# Antibody Fv variants against a bacterial DUF5615 domain-containing protein

Target, a bacterial DUF5615 domain-containing protein: MRILADENIDAQLVLELRNLGEDVVFIAELNPGIKDQEVFDIASVEKRILLTSDKDFGEIVFRQKKITEGVILLRLSGLSISNKISKLLTLIKDHKPEIPHSFSVVTKNNIRIRRR

Starting Fv (heavy chain H: and light chain L:, each numbered sequentially): VH: QVQLVESGGGVVRPGRSLRLSCAASGFTFSSYAMNWVRQAPGKGLEWVAYILRRSSIIYYRDSVKGRFTISRDDSKNTLYLQMNSLRTEDTAVYYCARADFLFNENDDLSLVMDVWGLGTTVTVSS VL: DIVMTQSPLSLSVTPGEPASISCRSSQSLVDDYGFNYLDWYLQKPGHSPQLLIYLVSTRFSGVPDRFSGSGSGTEYTLKISRVEAEDVGVYYCMQNVDTQITFGQGTKLEIK

Co-folded model of the target and the binder:
């Protein structure tokens, strides 16, 4: 998958995705503090799925079709980094074909995928 | 306690301008999206404008686009509505409303207006 | 814009009896991903609006369980199983499917 990770995603999560062979652009490495329009332009031009922990941003950009390749929303606040990695890897291993063009929510207890 | 207080309403002639303010208290204002909603005398509710936290996404009702500007100052916990080129059809009580994104039991996410102010009255008449 | 049409516009109910308010949209309120963006608000006399129900059927915190919502597509219903005096006011349905949020015209509920 081609992924655009929001600047607030843990760098270790980005590393683990890349180790699985995913193509990840991480905003914190590229342009810290970039504006939303630039995020939309990167996602559109490069056909990238947004990975974010910001529920307001994730929902709005998906509903308003600002990012149409898909959104992965992480609701894992309070988990250790190894537990966050485990949840994210489970999403990828078990659900990868379902993630494109979907709104995917990863919580402590479940994975919800809203497909077209 | 969570509170929104609007001010800046008044009586003006068509073509004039007004600036409404909404003072927020009792919550972290910078963490919430905000709306303006209006209600003409004896009429129903009409959404006017929406602003996401950090002013990153703004939407307007089509009939006010280009005339009204929503803005926020997070350091002052204040939402604004600048209303230019006012028309008689803009006569209404104007409410500010806090938006929040809520999940239901199925982790479905929706934007709701969970806290409303008391409103400020704008009258546009010749 | 999506037009929201409520029926009836006025309703007079004997206390303890049920009430039902319909809301019809000019197009589906279910987005391309299956999300269903229909909310209900109540404006009591002399007060600002308050949220009752979101996502068609989910009661907001503190809303009594005598209020229930249902529907899909273009047709939605708010039901009150046993009307109480405190339920008097104007009920609005609201859609939030796209950037142009719209309300129904309102249904006034009165006690008979």
């Amino acid at each position: 998958m081609r992924i655009l990770a929001d600047e607030n995603i843990d760098a270790q999560l980005v590393l683990e995705l890349r180790n699985l062979g995913e193509d990840v652009v991480f905003i914190a490495e590229l342009n810290p503090g970039i504006k939303d329009q630039e995020v939309f332009d990167i996602a559109s031009v490069e056909k990238r799925i947004l990975l974010t922990s910001d529920k307001d941003f994730g929902e709005i950009v998906f509903r308003q079709k600002k990012i149409t390749e898909g959104v992965i929303l992480l609701r894992l606040s309070g988990l250790s980094i190894s537990n966050k990695i485990s949840k994210l890897l489970t999403l990828i291993k078990d659900h990868k074909p379902e993630i494109p063009h979907s709104f995917s929510v990863v919580t402590k207890n479940n994975i919800r995928i809203r497909r077209r | 306690q969570v509170q929104l207080v609007e001010s800046g309403g008044g009586v003006v002639r068509p073509g004039r301008s007004l600036r409404l303010s909404c003072a927020a208290s009792g919550f972290t204002f910078s963490s919430y999206a905000m709306n303006w909603v209006r209600q003409a005398p004896g009429k129903g509710l009409e959404w006017v404008a929406y602003i996401l936290r950090r002013s990153s996404i703004i939407y307007y009702r089509d009939s006010v686009k280009g005339r009204f500007t929503i803005s926020r100052d997070d350091s002052k916990n204040t939402l604004y509505l600048q209303m230019n080129s006012l028309r008689t059809e803009d006569t209404a009580v104007y409410y500010c409303a806090r938006a929040d994104f809520l999940f239901n039991e199925n982790d479905d996410l929706s934007l709701v207006m969970d806290v409303w102010g008391l409103g400020t009255t704008v009258t546009v008449s010749s | 814009d999506i037009v929201m049409t409520q029926s009836p516009l006025s309703l007079s109910v004997t206390p303890g009896e049920p009430a039902s308010i319909s809301c019809r949209s000019s197009q589906s309120l279910v987005d391309d991903y299956g999300f269903n963006y229909l909310d209900w608000y109540l404006q009591k006399p002399g007060h600002s609006p308050q949220l009752l129900i979101y996502l068609v059927s989910t009661r907001f915190s503190g809303v009594p369980d005598r209020f229930s919502g249902s529907g899909s597509g273009t047709e939605y219903t708010l039901k009150i199983s046993r009307v109480e005096a405190e339920d008097v006011g104007v009920y609005y349905c609201m859609q939030n499917v796209d950037t142009q949020i719209t309300f129904g015209q309102g249904t006034k509920l009165e006690i008979k």

All structures and binding changes here were computed rather than measured, with each variant judged by how a structure prediction model scored its interface.

## Round 1: H:N106D/H:L111E

In CDR-H3, H:Asn106 made a backbone hydrogen bond to target Arg112, and H:Leu111 grazed target Arg63. The double replacement was inferior by the score, so the starting design remained the current lead. The model could not place the variant reliably. Adding acids near arginines was apparently not enough, although the two effects could not be separated.

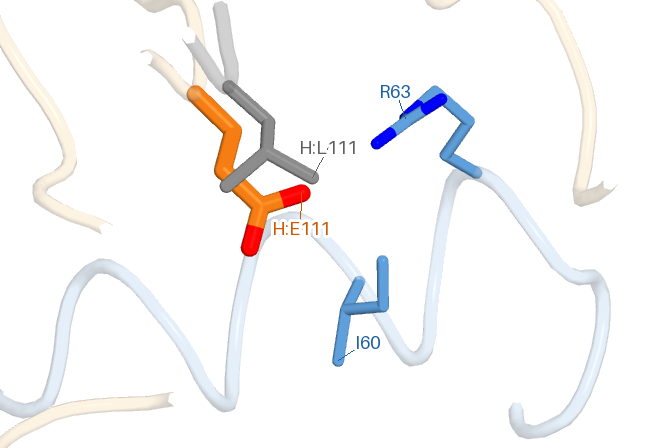
H:L111E near target Ile60 and Arg63, with the old side chain gray, the new one orange and target residues blue. Here and below, any dashes link polar atoms that lie close in one sampled model; only those that persist from model to model count as bonds in the text.

## Round 2: H:L109T

H:Leu109 in CDR-H3 rested against target Glu59. The predicted effect of threonine was neutral, and it was not kept. It only brushed target Glu59 and Phe103, while H:Arg53 gained contact with target Asp56, perhaps offsetting the looser fit.

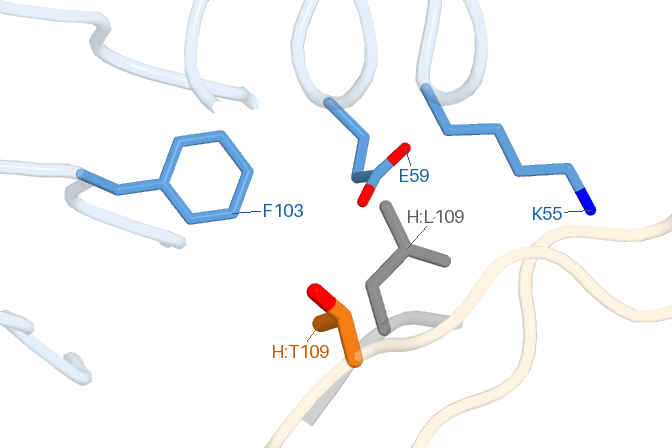
H:L109T with target Lys55, Glu59 and Phe103.

## Round 3: H:D100H

H:Asp100 in CDR-H3 formed a salt bridge with target Lys55. With histidine, the modelled interaction got weaker, and aspartate stayed. No dependable pose emerged, but a mostly uncharged histidine would probably be a poorer partner for lysine.

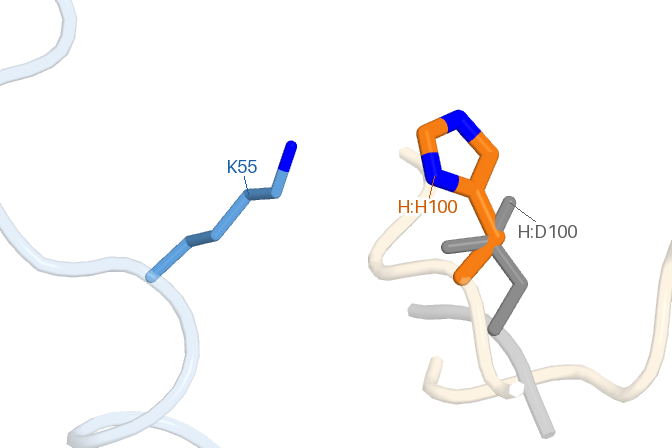
H:D100H beside target Lys55.

## Round 4: L:Y33Q/L:D98N

L:Tyr33 in CDR-L1 lay against target Phe62 and Arg116, hydrogen bonding to the latter. L:Asp98 in CDR-L3 lightly touched target Arg63 and Gln64. The predicted effect was negative, and the pair was dropped. The new contacts were uncertain; losing the aromatic ring was a plausible cause, though a negative charge was also removed.

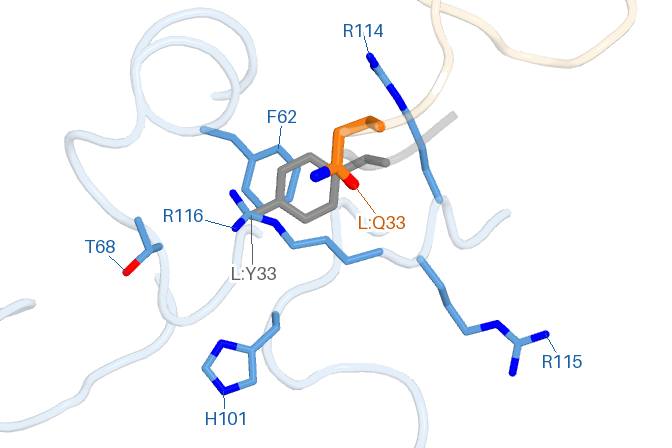
L:Y33Q among target residues including Phe62, Arg114 and Arg116.

## Round 5: H:L52N/L:F35M

H:Leu52 in CDR-H2 scarcely reached target Asp56, and L:Phe35 in CDR-L1 leaned on target Arg114. The modelled interaction got much stronger, making this variant the current lead.

H:Asn52 made marginal contact with target Asp36 and Asp56, while L:Met35 still met Arg114. New packing joined H:Tyr50 to target Glu59, and L:Tyr33 to target Val61 and Ser102. L:Tyr37 lost its hydrogen bond to target Glu59, and L:Asn96 its backbone bond to target Arg63. A polar amide may have suited the acidic patch, or flexible methionine may have let its neighbours settle, but neither replacement was tested alone.

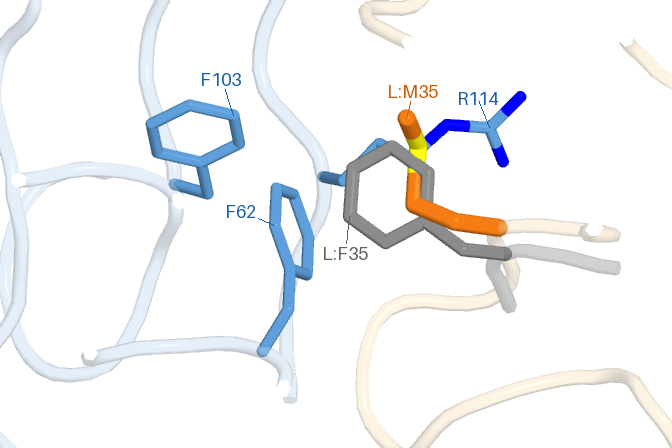
L:F35M with target Phe62, Phe103 and Arg114.

## Round 6: H:D108N

H:Asp108 in CDR-H3 made salt bridges to target Arg112 and Arg114. Asparagine proved inferior by the score and was set aside. It offered only a hydrogen bond to Arg114, and H:Tyr50 lost its packing against target Glu59. Since the two side chains are similar in size, charge was probably what mattered.

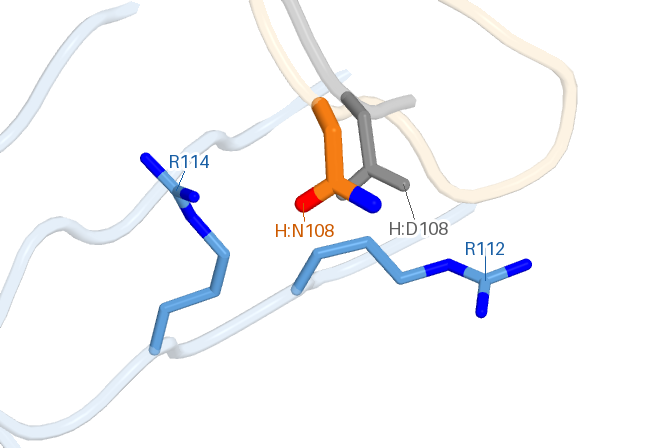
H:D108N with target Arg112 and Arg114.

## Round 7: H:Y50P/H:R53E

In CDR-H2, H:Tyr50 contacted and hydrogen bonded to target Glu59, while H:Arg53 formed salt bridges with target Asp54 and Asp56. The predicted effect was strongly negative, leaving the current lead in place. The complex could not be modelled with confidence. Glutamate likely repelled the aspartates, and proline may have distorted the backbone.

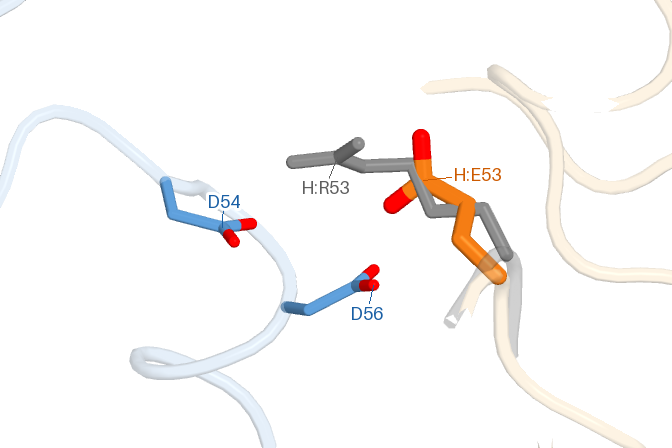
H:R53E laid onto the earlier design's pose, near target Asp54 and Asp56.

## Round 8: H:F103Q

H:Phe103 in CDR-H3 nestled against target Lys55, Leu73 and Arg75. Glutamine made the modelled interaction far weaker and was rejected. It hydrogen bonded to Arg75, but the pose shifted. Among other rearrangements, H:Asp107 lost its salt bridge to that arginine and H:Tyr59 its hydrogen bond to target Gln64. The ring probably anchored the loop on the leucine and the nonpolar stems of the two basic residues.

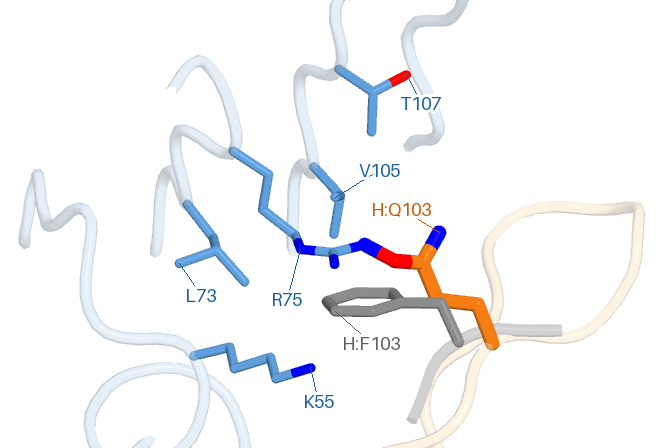
H:F103Q with target Lys55, Leu73, Arg75, Val105 and Thr107.

## Round 9: H:F103Y/H:N106R

H:Phe103 occupied that same patch, and H:Asn106 retained its backbone hydrogen bond to target Arg112. By the score, this pair was far inferior, so neither replacement advanced. No trustworthy pose was available to show why. The added hydroxyl might have fitted poorly, or the new arginine might have been repelled by the target's own.

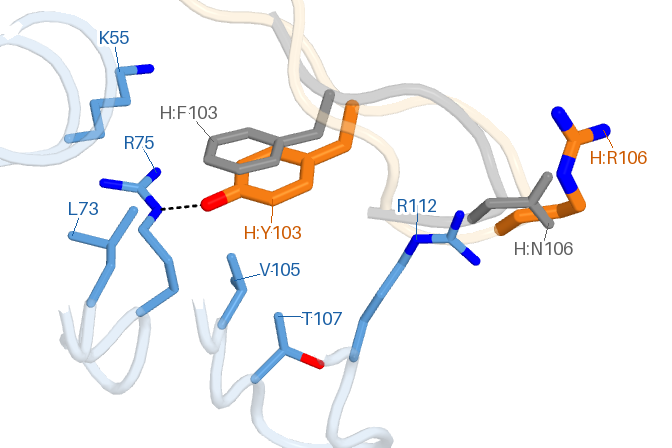
H:F103Y/H:N106R near target residues including Lys55, Leu73, Arg75 and Arg112.

## Round 10: H:L109F/L:N96Q

H:Leu109 now touched target Phe103, and L:Asn96 in CDR-L3 hydrogen bonded to target Arg63. The modelled interaction was essentially unchanged, and the current lead stood. H:Phe109 reached target Phe62 as well as Phe103, and L:Gln96 preserved the bond. L:Tyr33 gained a hydrogen bond to target Arg116, while H:Phe101 lost contact with target Asp56, so gains and losses may have cancelled.

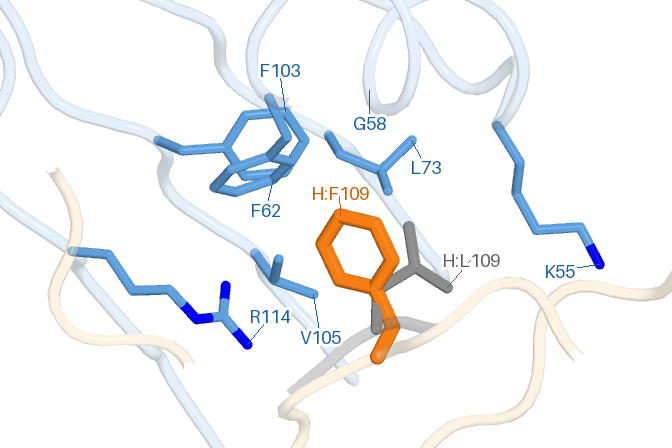
H:L109F among target residues including Lys55, Phe62 and Phe103.

## Round 11: H:L109F/L:Y33T

H:Leu109 sat against target Phe103, while L:Tyr33 spread across target Val61, Phe62, Ser102, Phe103 and Arg114 through Arg116. Replacing both had a large negative predicted effect, and the variant was discarded. Its placement was unreliable. Because H:L109F had been tolerated in round 10, the likelier cause was threonine, which is too small to cover the tyrosine's surface.

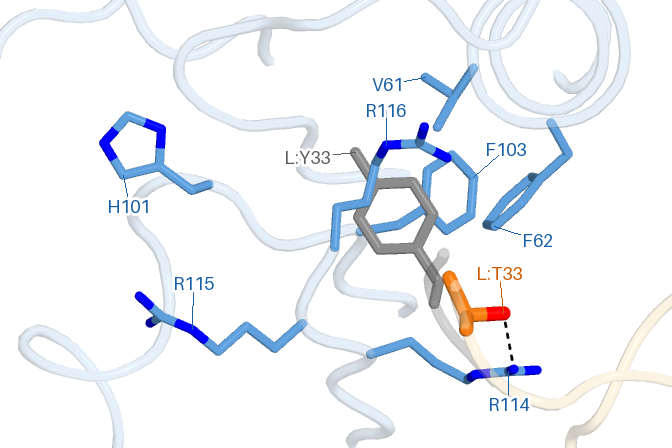
L:Y33T near target residues including Val61, Phe62, Phe103 and Arg116.

## Round 12: H:R54G/H:F103Y

H:Arg54 in CDR-H2 formed a salt bridge with target Asp36, and H:Phe103 contacted target Lys55, Leu73 and Arg75. The modelled interaction became much weaker, so the current lead was retained. The model found no convincing pose. Sharing H:F103Y with round 9 cast suspicion on the hydroxyl, although glycine could also have loosened CDR-H2.

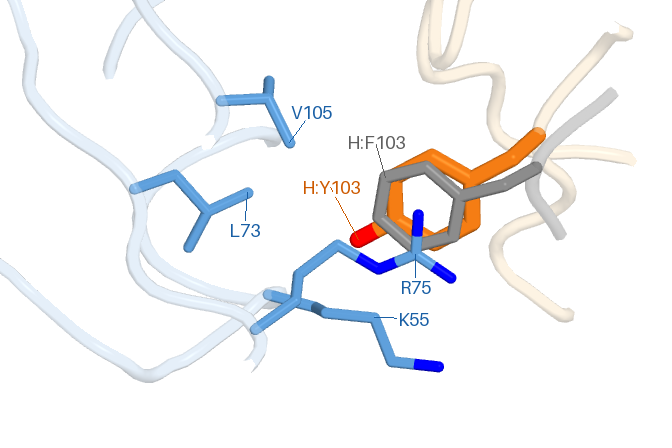
H:F103Y with target Lys55, Leu73, Arg75 and Val105.

## Round 13: H:R54D

This replacement reversed the charge of H:Arg54, the salt-bridge partner of target Asp36. The variant was superior by the score and became the current lead.

H:Asp54 packed against target Lys35 and Asp36, with backbone-mediated hydrogen bonds to both, despite the like charge of Asp36. H:Arg53 took over the salt bridge, and H:Ser56 left target Asp36 to touch Lys35 and bond to the Gln37 backbone. The shorter polar side chain probably allowed a closer fit, with the neighbouring arginine tempering the repulsion.

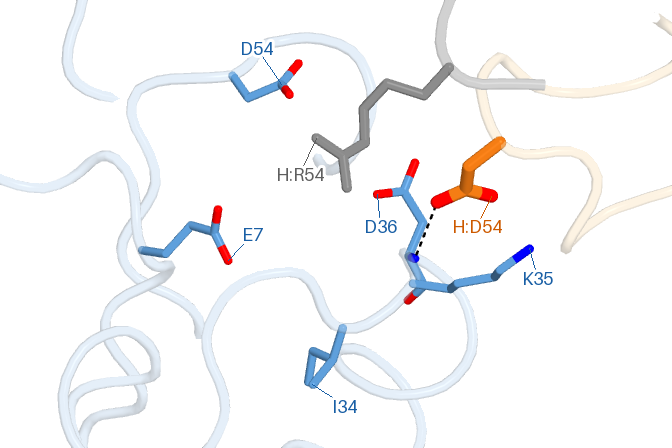
H:R54D among target residues including Lys35, Asp36 and Asp54.

## Round 14: L:D31N/L:Y37F

In CDR-L1, L:Asp31 skimmed target Phe62, and L:Tyr37 made only slight contact with target Glu59 and Phe62. The predicted effect was positive, and both replacements were carried forward.

L:Phe37 packed against target Phe62, while L:Asn31 stayed peripheral. H:Ile57 and H:Tyr59 gained contact with target Glu59, the tyrosine adding a hydrogen bond. H:Asp108 lost its bridge to target Arg112, and L:Asn96 its bond to target Arg63. Less polar surroundings may have suited target Phe62, but neither replacement could be credited individually.

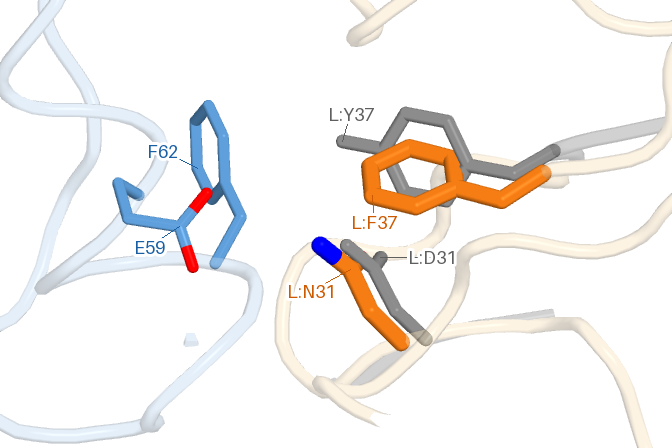
L:D31N/L:Y37F with target Glu59 and Phe62.

## The resulting design

The best design overall came from round 14 and carried H:L52N/H:R54D/L:D31N/L:F35M/L:Y37F. It was far superior to the start by the score, with a confidently predicted interface.

Its sequence: VH: QVQLVESGGGVVRPGRSLRLSCAASGFTFSSYAMNWVRQAPGKGLEWVAYINRDSSIIYYRDSVKGRFTISRDDSKNTLYLQMNSLRTEDTAVYYCARADFLFNENDDLSLVMDVWGLGTTVTVSS VL: DIVMTQSPLSLSVTPGEPASISCRSSQSLVNDYGMNFLDWYLQKPGHSPQLLIYLVSTRFSGVPDRFSGSGSGTEYTLKISRVEAEDVGVYYCMQNVDTQITFGQGTKLEIK

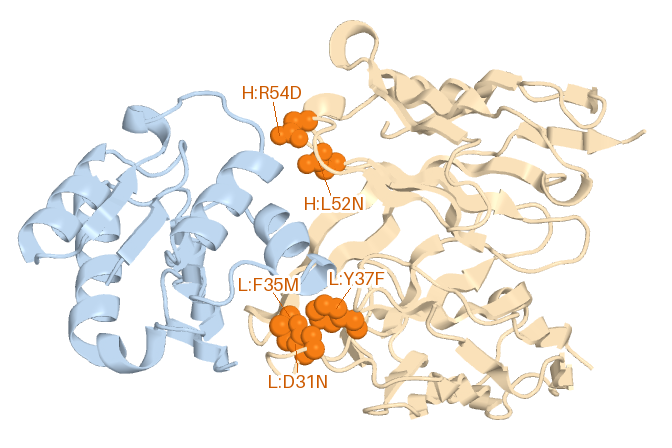
The whole final complex, with the target pale blue, the binder pale orange and side chains differing from the start as orange spheres.

## What this target wants from a binder

The predictions favored aromatic anchors: phenylalanine at H:103 against target Lys55, Leu73 and Arg75, and probably tyrosine at L:33 across the surface around target Phe62. Beside that surface, the best design placed nonpolar L:Met35 and L:Phe37, while H:109 tolerated different sizes.

They also favored matched charges: H:Asp100 for target Lys55, H:Asp108 for target Arg114 and, on less direct evidence, H:Arg53 for target Asp36, Asp54 and Asp56. At H:54, a short aspartate bonding to the target backbone was preferred over a salt-bridging arginine.

The predictions argued against neutralizing H:Asp100 or H:Asp108 and making H:103 polar. Judging from paired replacements only, they also discouraged shrinking L:Tyr33, charging H:106, and combining proline at H:50 with an acid at H:53.